The target is ribonuclease PH from Enterobacteriaceae.

Target sequence: MIQADGGTRTASITGACVALADALNKLVAAGKLKANPLKGMVAAVSVGIVNGEALCDLEYVEDSAAETDMNVVMTEDGRIIEVQGTAEGEPFTHEELLALLALAREGIESIVTTQKAALEN

Starting minibinder: SSYREDARRLIGGPPEDAARIFARAFDPEVLEEQEDEIEAAARDEDGDDADALRFILEIIRLYRELERR

This is the structural model for those sequences.
Amino acid sequence: MIQADGGTRTASITGACVALADALNKLVAAGKLKANPLKGMVAAVSVGIVNGEALCDLEYVEDSAAETDMNVVMTEDGRIIEVQGTAEGEPFTHEELLALLALAREGIESIVTTQKAALEN
Amino acid sequence: SSYREDARRLIGGPPEDAARIFARAFDPEVLEEQEDEIEAAARDEDGDDADALRFILEIIRLYRELERR
Repeated sequence: MIQADGGTRTASITGACVALADALNKLVAAGKLKANPLKGMVAAVSVGIVNGEALCDLEYVEDSAAETDMNVVMTEDGRIIEVQGTAEGEPFTHEELLALLALAREGIESIVTTQKAALEN
Repeated sequence: SSYREDARRLIGGPPEDAARIFARAFDPEVLEEQEDEIEAAARDEDGDDADALRFILEIIRLYRELERR
């Protein structure tokens, strides 16, 4: 079965960043690299409007019911790499877009914390 | 557990779109200066670590393409 692009892609980006950082950290620790070239983490999150409510990190079931679904890729310092969203029902407003982006920023901060915890293990 | 599984879906797939996402996460000077070391490590490592390092080598290739413009 084909997975929803938003959920799978965001998880893949977030996980890939951990994998890249982990591989580089091992090389630095082994003395095989002089410096870690990674400046910071990159993470991705899905946000959307479900029943008039903005939600972060939509699950598969909620994603199918979402009125608006938006994927956001950010650096850990909050700069945007990618924003991709589509209204499935009524078009969303400028204010709704800003609210979704603010929610996405909060979600990214939480995900980066989790990524860094995973690297310590 | 799932970060490795999630990573494999991207790192093991077609590299060009995925590499562009991470291209600005690196310091290009620090990365390019250590290309030989990364390449050697990619040959020495197995599994997920080797895949990750080969993906990073694609990011270096992308930087070179961008510099030509």

All structures and outcomes here are model predictions, and experiments could show different effects on binding.

## Variant 1

The binder receives p.Asp49Glu and p.Phe55Leu. Asp49 forms a salt bridge with target Lys26 near the like-charged Asp22, and Phe55 rests on target Leu20. The variant ranks level with the starting design, which remains the reference. Glu49 moves to target Leu27 and Leu55 still meets Leu20, so a smaller hydrophobic residue may suffice there.

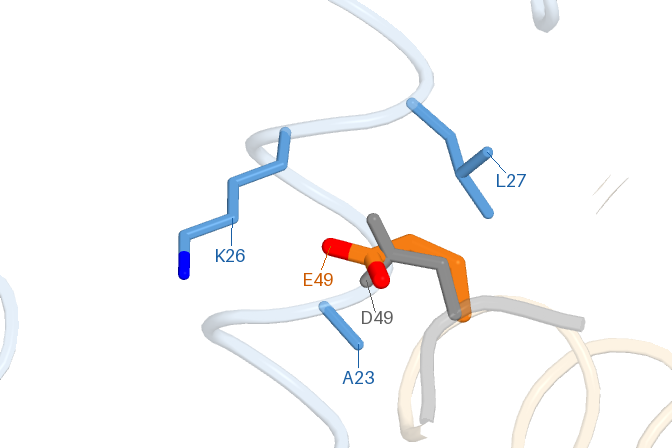
Position 49 with p.Asp49Glu (old side chain gray, new orange) beside target Ala23, Lys26 and Leu27 (blue), with the old binder overlaid on the new pose. Each close-up shows one of several predicted models, with close polar atoms joined by dashes; the discussion ignores those that don't recur across predictions.

## Variant 2

Mutations p.Ile11Ala and p.Phe26Gln replace residues touching target Ala16 and the Leu24/Pro37/Leu38 patch, respectively. Predicted affinity falls. The pose shifts, Ala11 has no stable contact, and Gln26 hydrogen-bonds to the backbone of target Lys39. That bond probably cannot make up for the lost nonpolar contact.

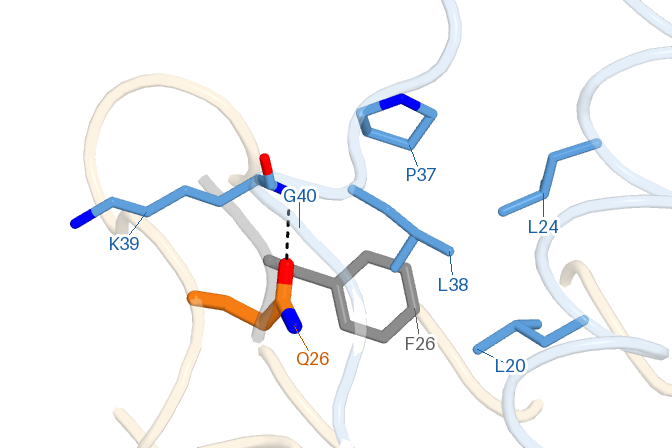
The p.Phe26Gln site with target Leu24, Pro37, Leu38 and Lys39.

## Variant 3

This variant carries p.Arg9Ile and p.Arg24Tyr. Binder Arg9 touches target Thr8 and hydrogen-bonds to Ser12, while Arg24 only grazes target Lys39. Predicted affinity is essentially unchanged. Ile9 lies against Ser12 and Tyr24 reaches target Ile81, suggesting that neither arginine is essential.

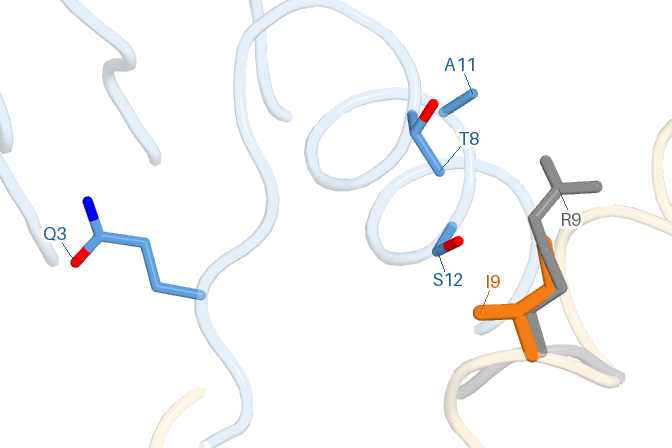
The p.Arg9Ile site with target Thr8, Ala11 and Ser12.

## Variant 4

Mutations p.Asp6Asn and p.Asp27Ser each remove a negative charge. Asp6 touches target Ala11 and makes a backbone hydrogen bond with Ser12; Asp27 bonds backbone to backbone with target Pro37 and leans on Lys39. The variant scores below the reference. All these contacts persist, so they do not explain the drop.

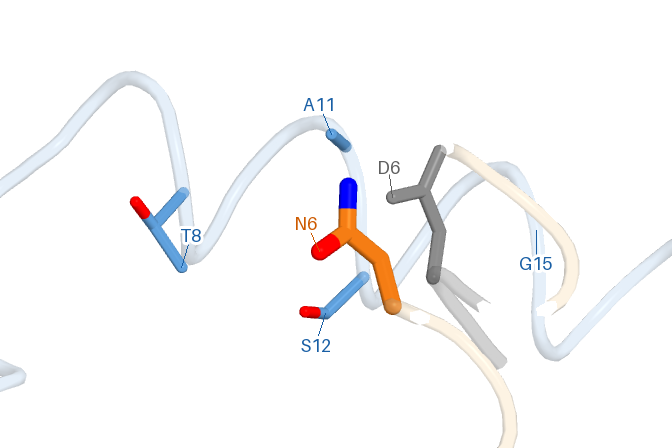
The p.Asp6Asn site with target Ala11, Ser12 and Gly15.

## Variant 5

Next come p.Leu10Lys and p.Glu45Thr. Leu10 sits against target Ser12, Ile13 and Ala16, and Glu45 brushes target Lys32. The variant is predicted to bind worse. Lys10 only skims Ser12, Thr45 has no lasting partner, and binder Asp6 and Arg9 lose contacts. A charged side chain likely suits this largely nonpolar helix face poorly.

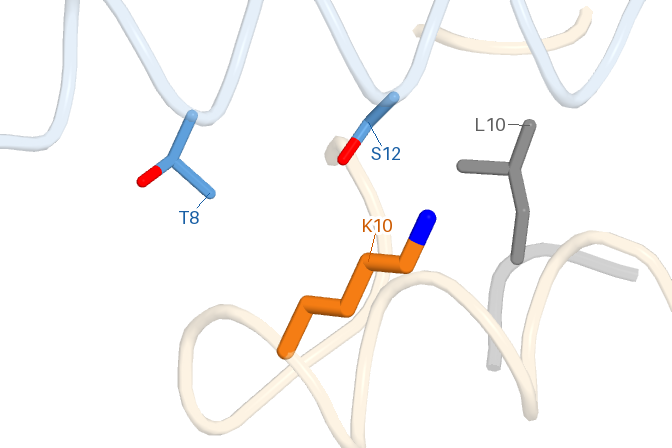
The p.Leu10Lys site with target Thr8 and Ser12, with the old binder overlaid on the new pose.

## Variant 6

Here p.Asp17Gln accompanies p.Leu53Phe. Asp17 forms a salt bridge with target Arg9, and Leu53 touches target Ala23 and Leu27. The variant ranks higher and becomes the reference, carrying both mutations forward. Gln17 has no stable contact, whereas Phe53 keeps the leucine's partners and adds target Leu24. The ring plausibly fills this hydrophobic surface better, though neither mutation is tested alone.

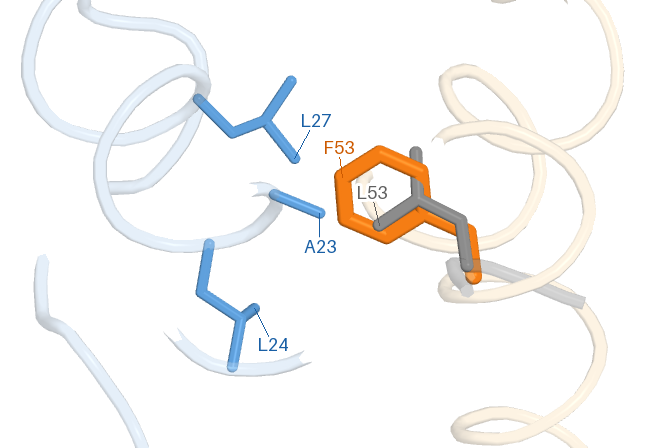
The p.Leu53Phe site with target Ala23, Leu24 and Leu27.

## Variant 7

Mutations p.Asp6Ala and p.Leu10Ala shorten residues in the binder's first helix. Asp6 engages target Ala11 and Ser12, and Leu10 now meets Ser12 and Ile13. Predicted affinity falls. Ala6 makes only glancing contact and Ala10 retains just Ser12, probably because alanine is too short to reach Ile13.

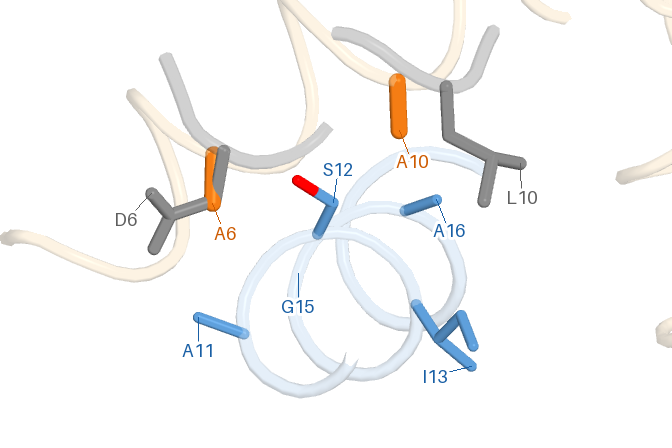
The p.Asp6Ala and p.Leu10Ala sites with target Ala11, Ser12 and Ile13.

## Variant 8

This time p.Leu10Ala is paired with p.Gln34Leu. Leu10 touches target Ser12 and Ile13; Gln34 lies on target Leu33 and hydrogen-bonds to the Lys34 and Ala35 backbone. The variant ranks lower. Leu34 touches Leu33 and Pro37 without those bonds, and binder Asp27 loses its backbone bond to Pro37. Ala10 again misses Ile13, a possible common cause with the previous variant.

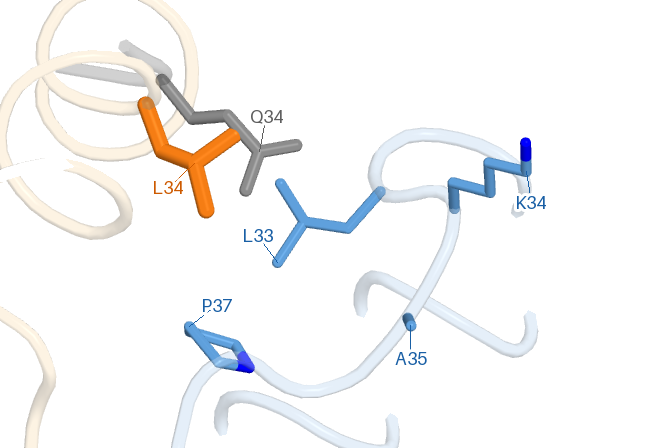
The p.Gln34Leu site with target Leu33, Lys34, Ala35 and Pro37.

## Variant 9

The mutations are p.Tyr3His and p.Leu31Ala. Tyr3 covers target Val18 and Ala19, and Leu31 rests on target Pro37. The result scores below the reference. His3 finds no regular partner and Ala31 hardly reaches Pro37, so reduced hydrophobic contact at either site could be responsible.

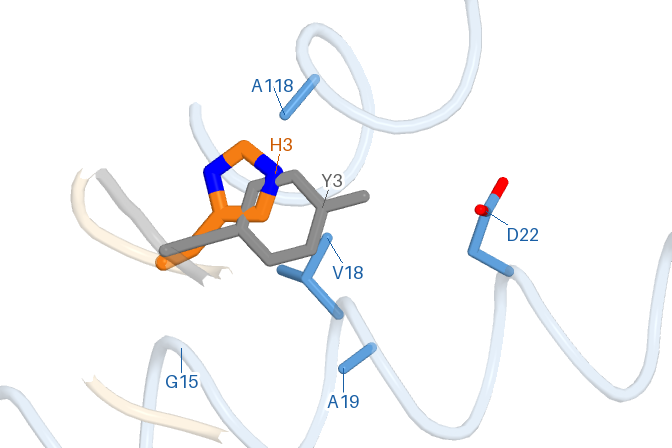
The p.Tyr3His site with target Gly15, Val18 and Ala19.

## Variant 10

Mutations p.Gln34Phe and p.Ile38Glu alter residues that both touch target Leu33, with Gln34 also bonding to the nearby target backbone. Predicted affinity falls sharply. Phe34 keeps Leu33 but cannot form those bonds, Glu38 disengages, and binder Tyr3 and Ile11 lose contacts. Placing a carboxylate beside a leucine is a likely cost.

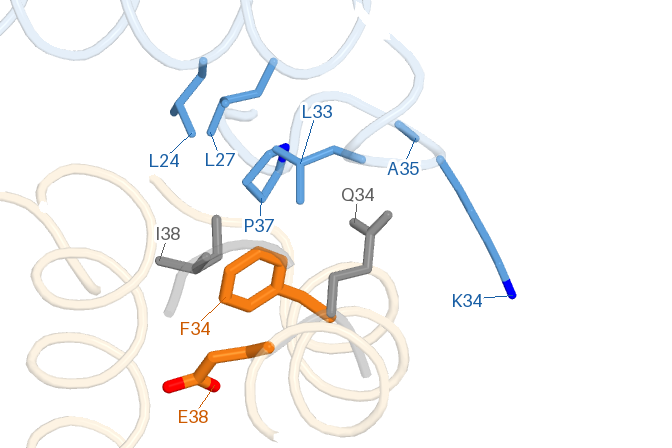
The p.Gln34Phe and p.Ile38Glu sites with target Leu27, Leu33 and Pro37.

## Variant 11

This variant combines p.Leu10Gln and p.Ala52Gly. Leu10 meets target Ser12 and Ile13, while Ala52 lightly touches target Ala19, Leu20 and Ala23. It ranks far lower. Gln10 loses steady contact, Gly52 only skims Leu20, and binder Phe53 slips off Leu24. Beyond the lost nonpolar surface, glycine may destabilize the binder's last helix.

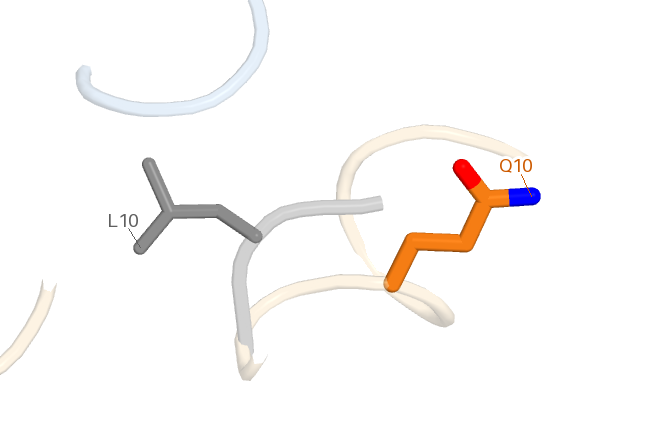
The p.Leu10Gln site, with the old binder overlaid on the new pose and no target residue near enough to draw.

## Variant 12

Here p.Tyr3His joins p.Phe53Leu. Tyr3 contacts target Val18 and Ala19, and Phe53 spans target Ala23, Leu24 and Leu27. The variant is predicted to bind much worse. His3 touches only target Gly15, and Leu53 only Leu27. Both smaller side chains seem to leave hydrophobic surface uncovered.

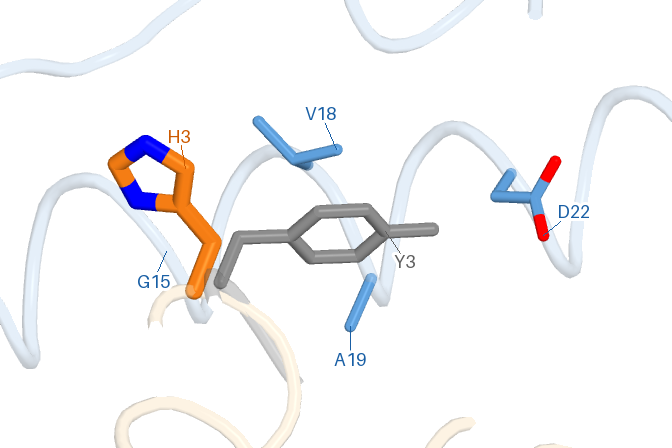
The p.Tyr3His site with target Gly15, Val18, Ala19 and Asp22.

## Variant 13

The pair is p.Arg24Lys and p.Phe53Gln. Arg24 brushes target Lys39, and Phe53 covers target Ala23, Leu24 and Leu27. The variant scores far below the reference. Lys24 reaches target Ile81, but Gln53 holds no stable contact. Since position 24 tolerated tyrosine, the polar replacement of Phe53 is the likelier cause.

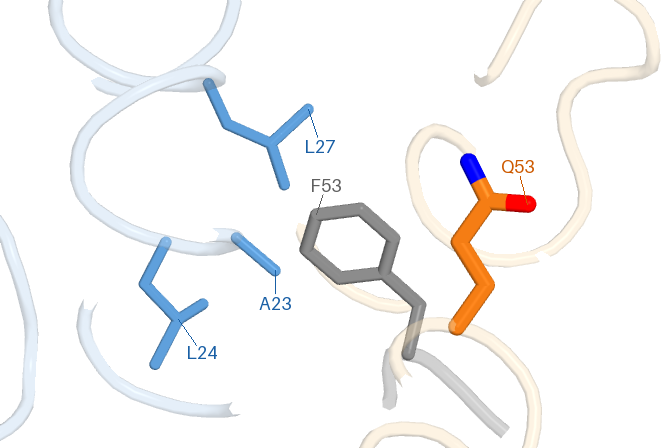
The p.Phe53Gln site with target Ala23, Leu24 and Leu27.

## Variant 14

Mutations p.Arg24Pro and p.Ala52Leu change lightly engaged residues: Arg24 grazes target Lys39, and Ala52 skims target Ala19, Leu20 and Ala23. Predicted affinity rises, and the new reference keeps both mutations. Pro24 touches target Ile81, Leu52 settles against Ala19 and Leu20, and binder Arg4 gains target Asp22. Tyrosine and lysine also reached Ile81 in variants that did not improve, so fuller packing by Leu52 is the more plausible explanation, although it is not isolated.

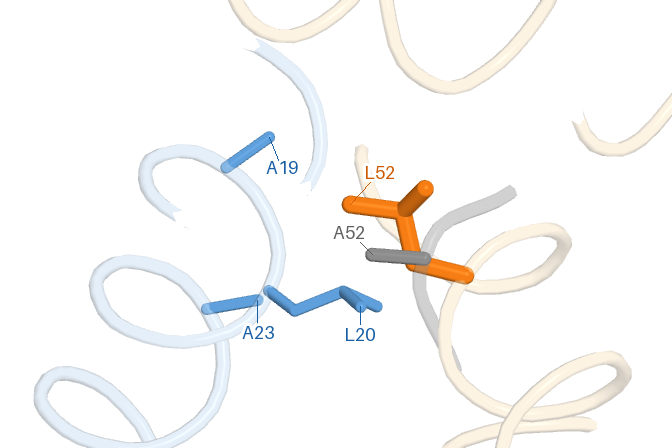
The p.Ala52Leu site with target Ala19, Leu20 and Ala23.

## Variant 15

The binder receives p.Ile21Thr and p.Gln34Arg. Ile21 touches target Ile13, and Gln34 contacts target Leu33 and the Lys34/Ala35 backbone. The variant ranks alongside the reference, which stays. Thr21 keeps Ile13 and hydrogen-bonds to target Arg9, while Arg34 lies along Leu33 and Lys34. These gains may offset the lost glutamine bonds.

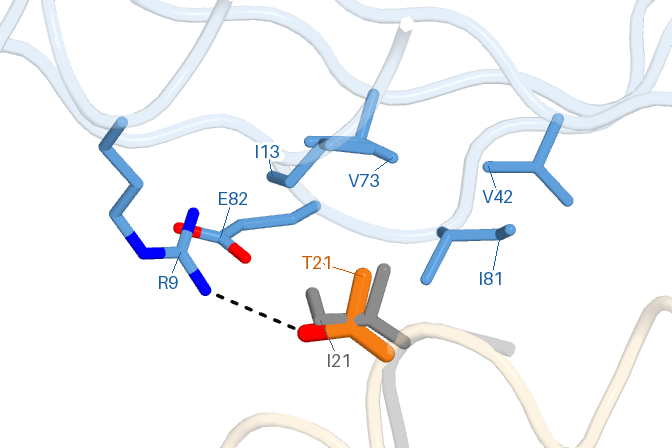
The p.Ile21Thr site with target Arg9, Ile13 and Val42.

## Variant 16

Mutations p.Tyr3Phe and p.Gln34Leu remove polar groups. Tyr3 now touches target Gly15, Val18, Ala19 and Ala118, and Gln34 meets target Leu33 and the adjoining backbone. Predicted affinity holds about steady, and the reference is retained. Phe3 keeps the same partners, and Leu34 touches Leu33 and Pro37. Both the tyrosine hydroxyl and the glutamine's hydrogen bonds appear dispensable.

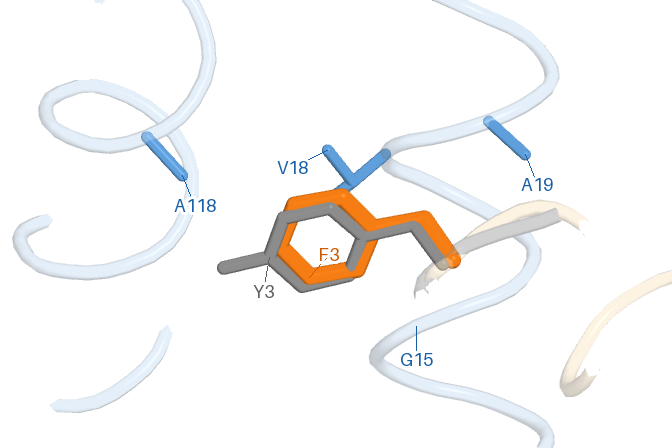
The p.Tyr3Phe site with target Gly15, Val18, Ala19 and Ala118.

## Overall result

The best design is variant 14, carrying p.Asp17Gln, p.Arg24Pro, p.Ala52Leu and p.Leu53Phe. It ranks far higher than the starting design, and its interface is predicted with confidence.

Final sequence: SSYREDARRLIGGPPEQAARIFAPAFDPEVLEEQEDEIEAAARDEDGDDADLFRFILEIIRLYRELERR

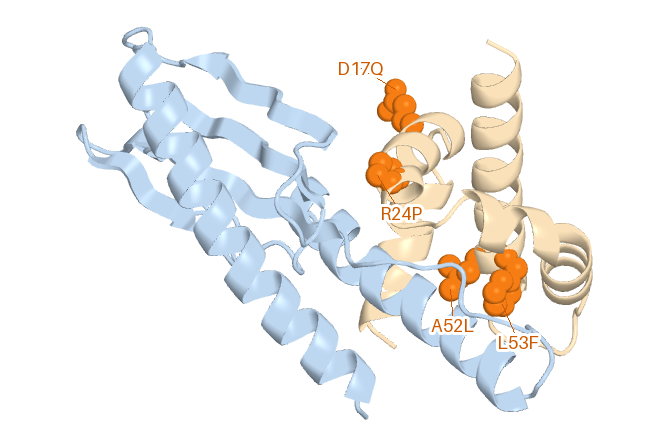
The final complex, with the target pale blue, the binder pale orange and side chains that differ from the start as orange spheres.

## What the predictions favor

The predictions favor hydrophobic coverage of the target helix from Ile13 to Leu27 and of the following loop. Because mutations came in pairs, individual preferences are inferences. On the binder, these are phenylalanine at 53 against target Ala23, Leu24 and Leu27; leucine at 52 against Ala19 and Leu20; leucine at 10 against Ile13; and tyrosine or phenylalanine at 3 over Val18 and Ala19. Binder Phe26, Leu31 and Ile38 are worth keeping against the target loop, as are the untested Phe22 and Ile56 against the helix.

Binder positions 9, 21, 24, 34, 49 and 55 accept some substitutions, and the salt bridge to target Arg9 appears unnecessary. The predictions disfavor shrinking the main hydrophobic side chains or making them polar or charged, particularly at 10, 38 and 53, and they disfavor histidine at 3 and glycine at 52.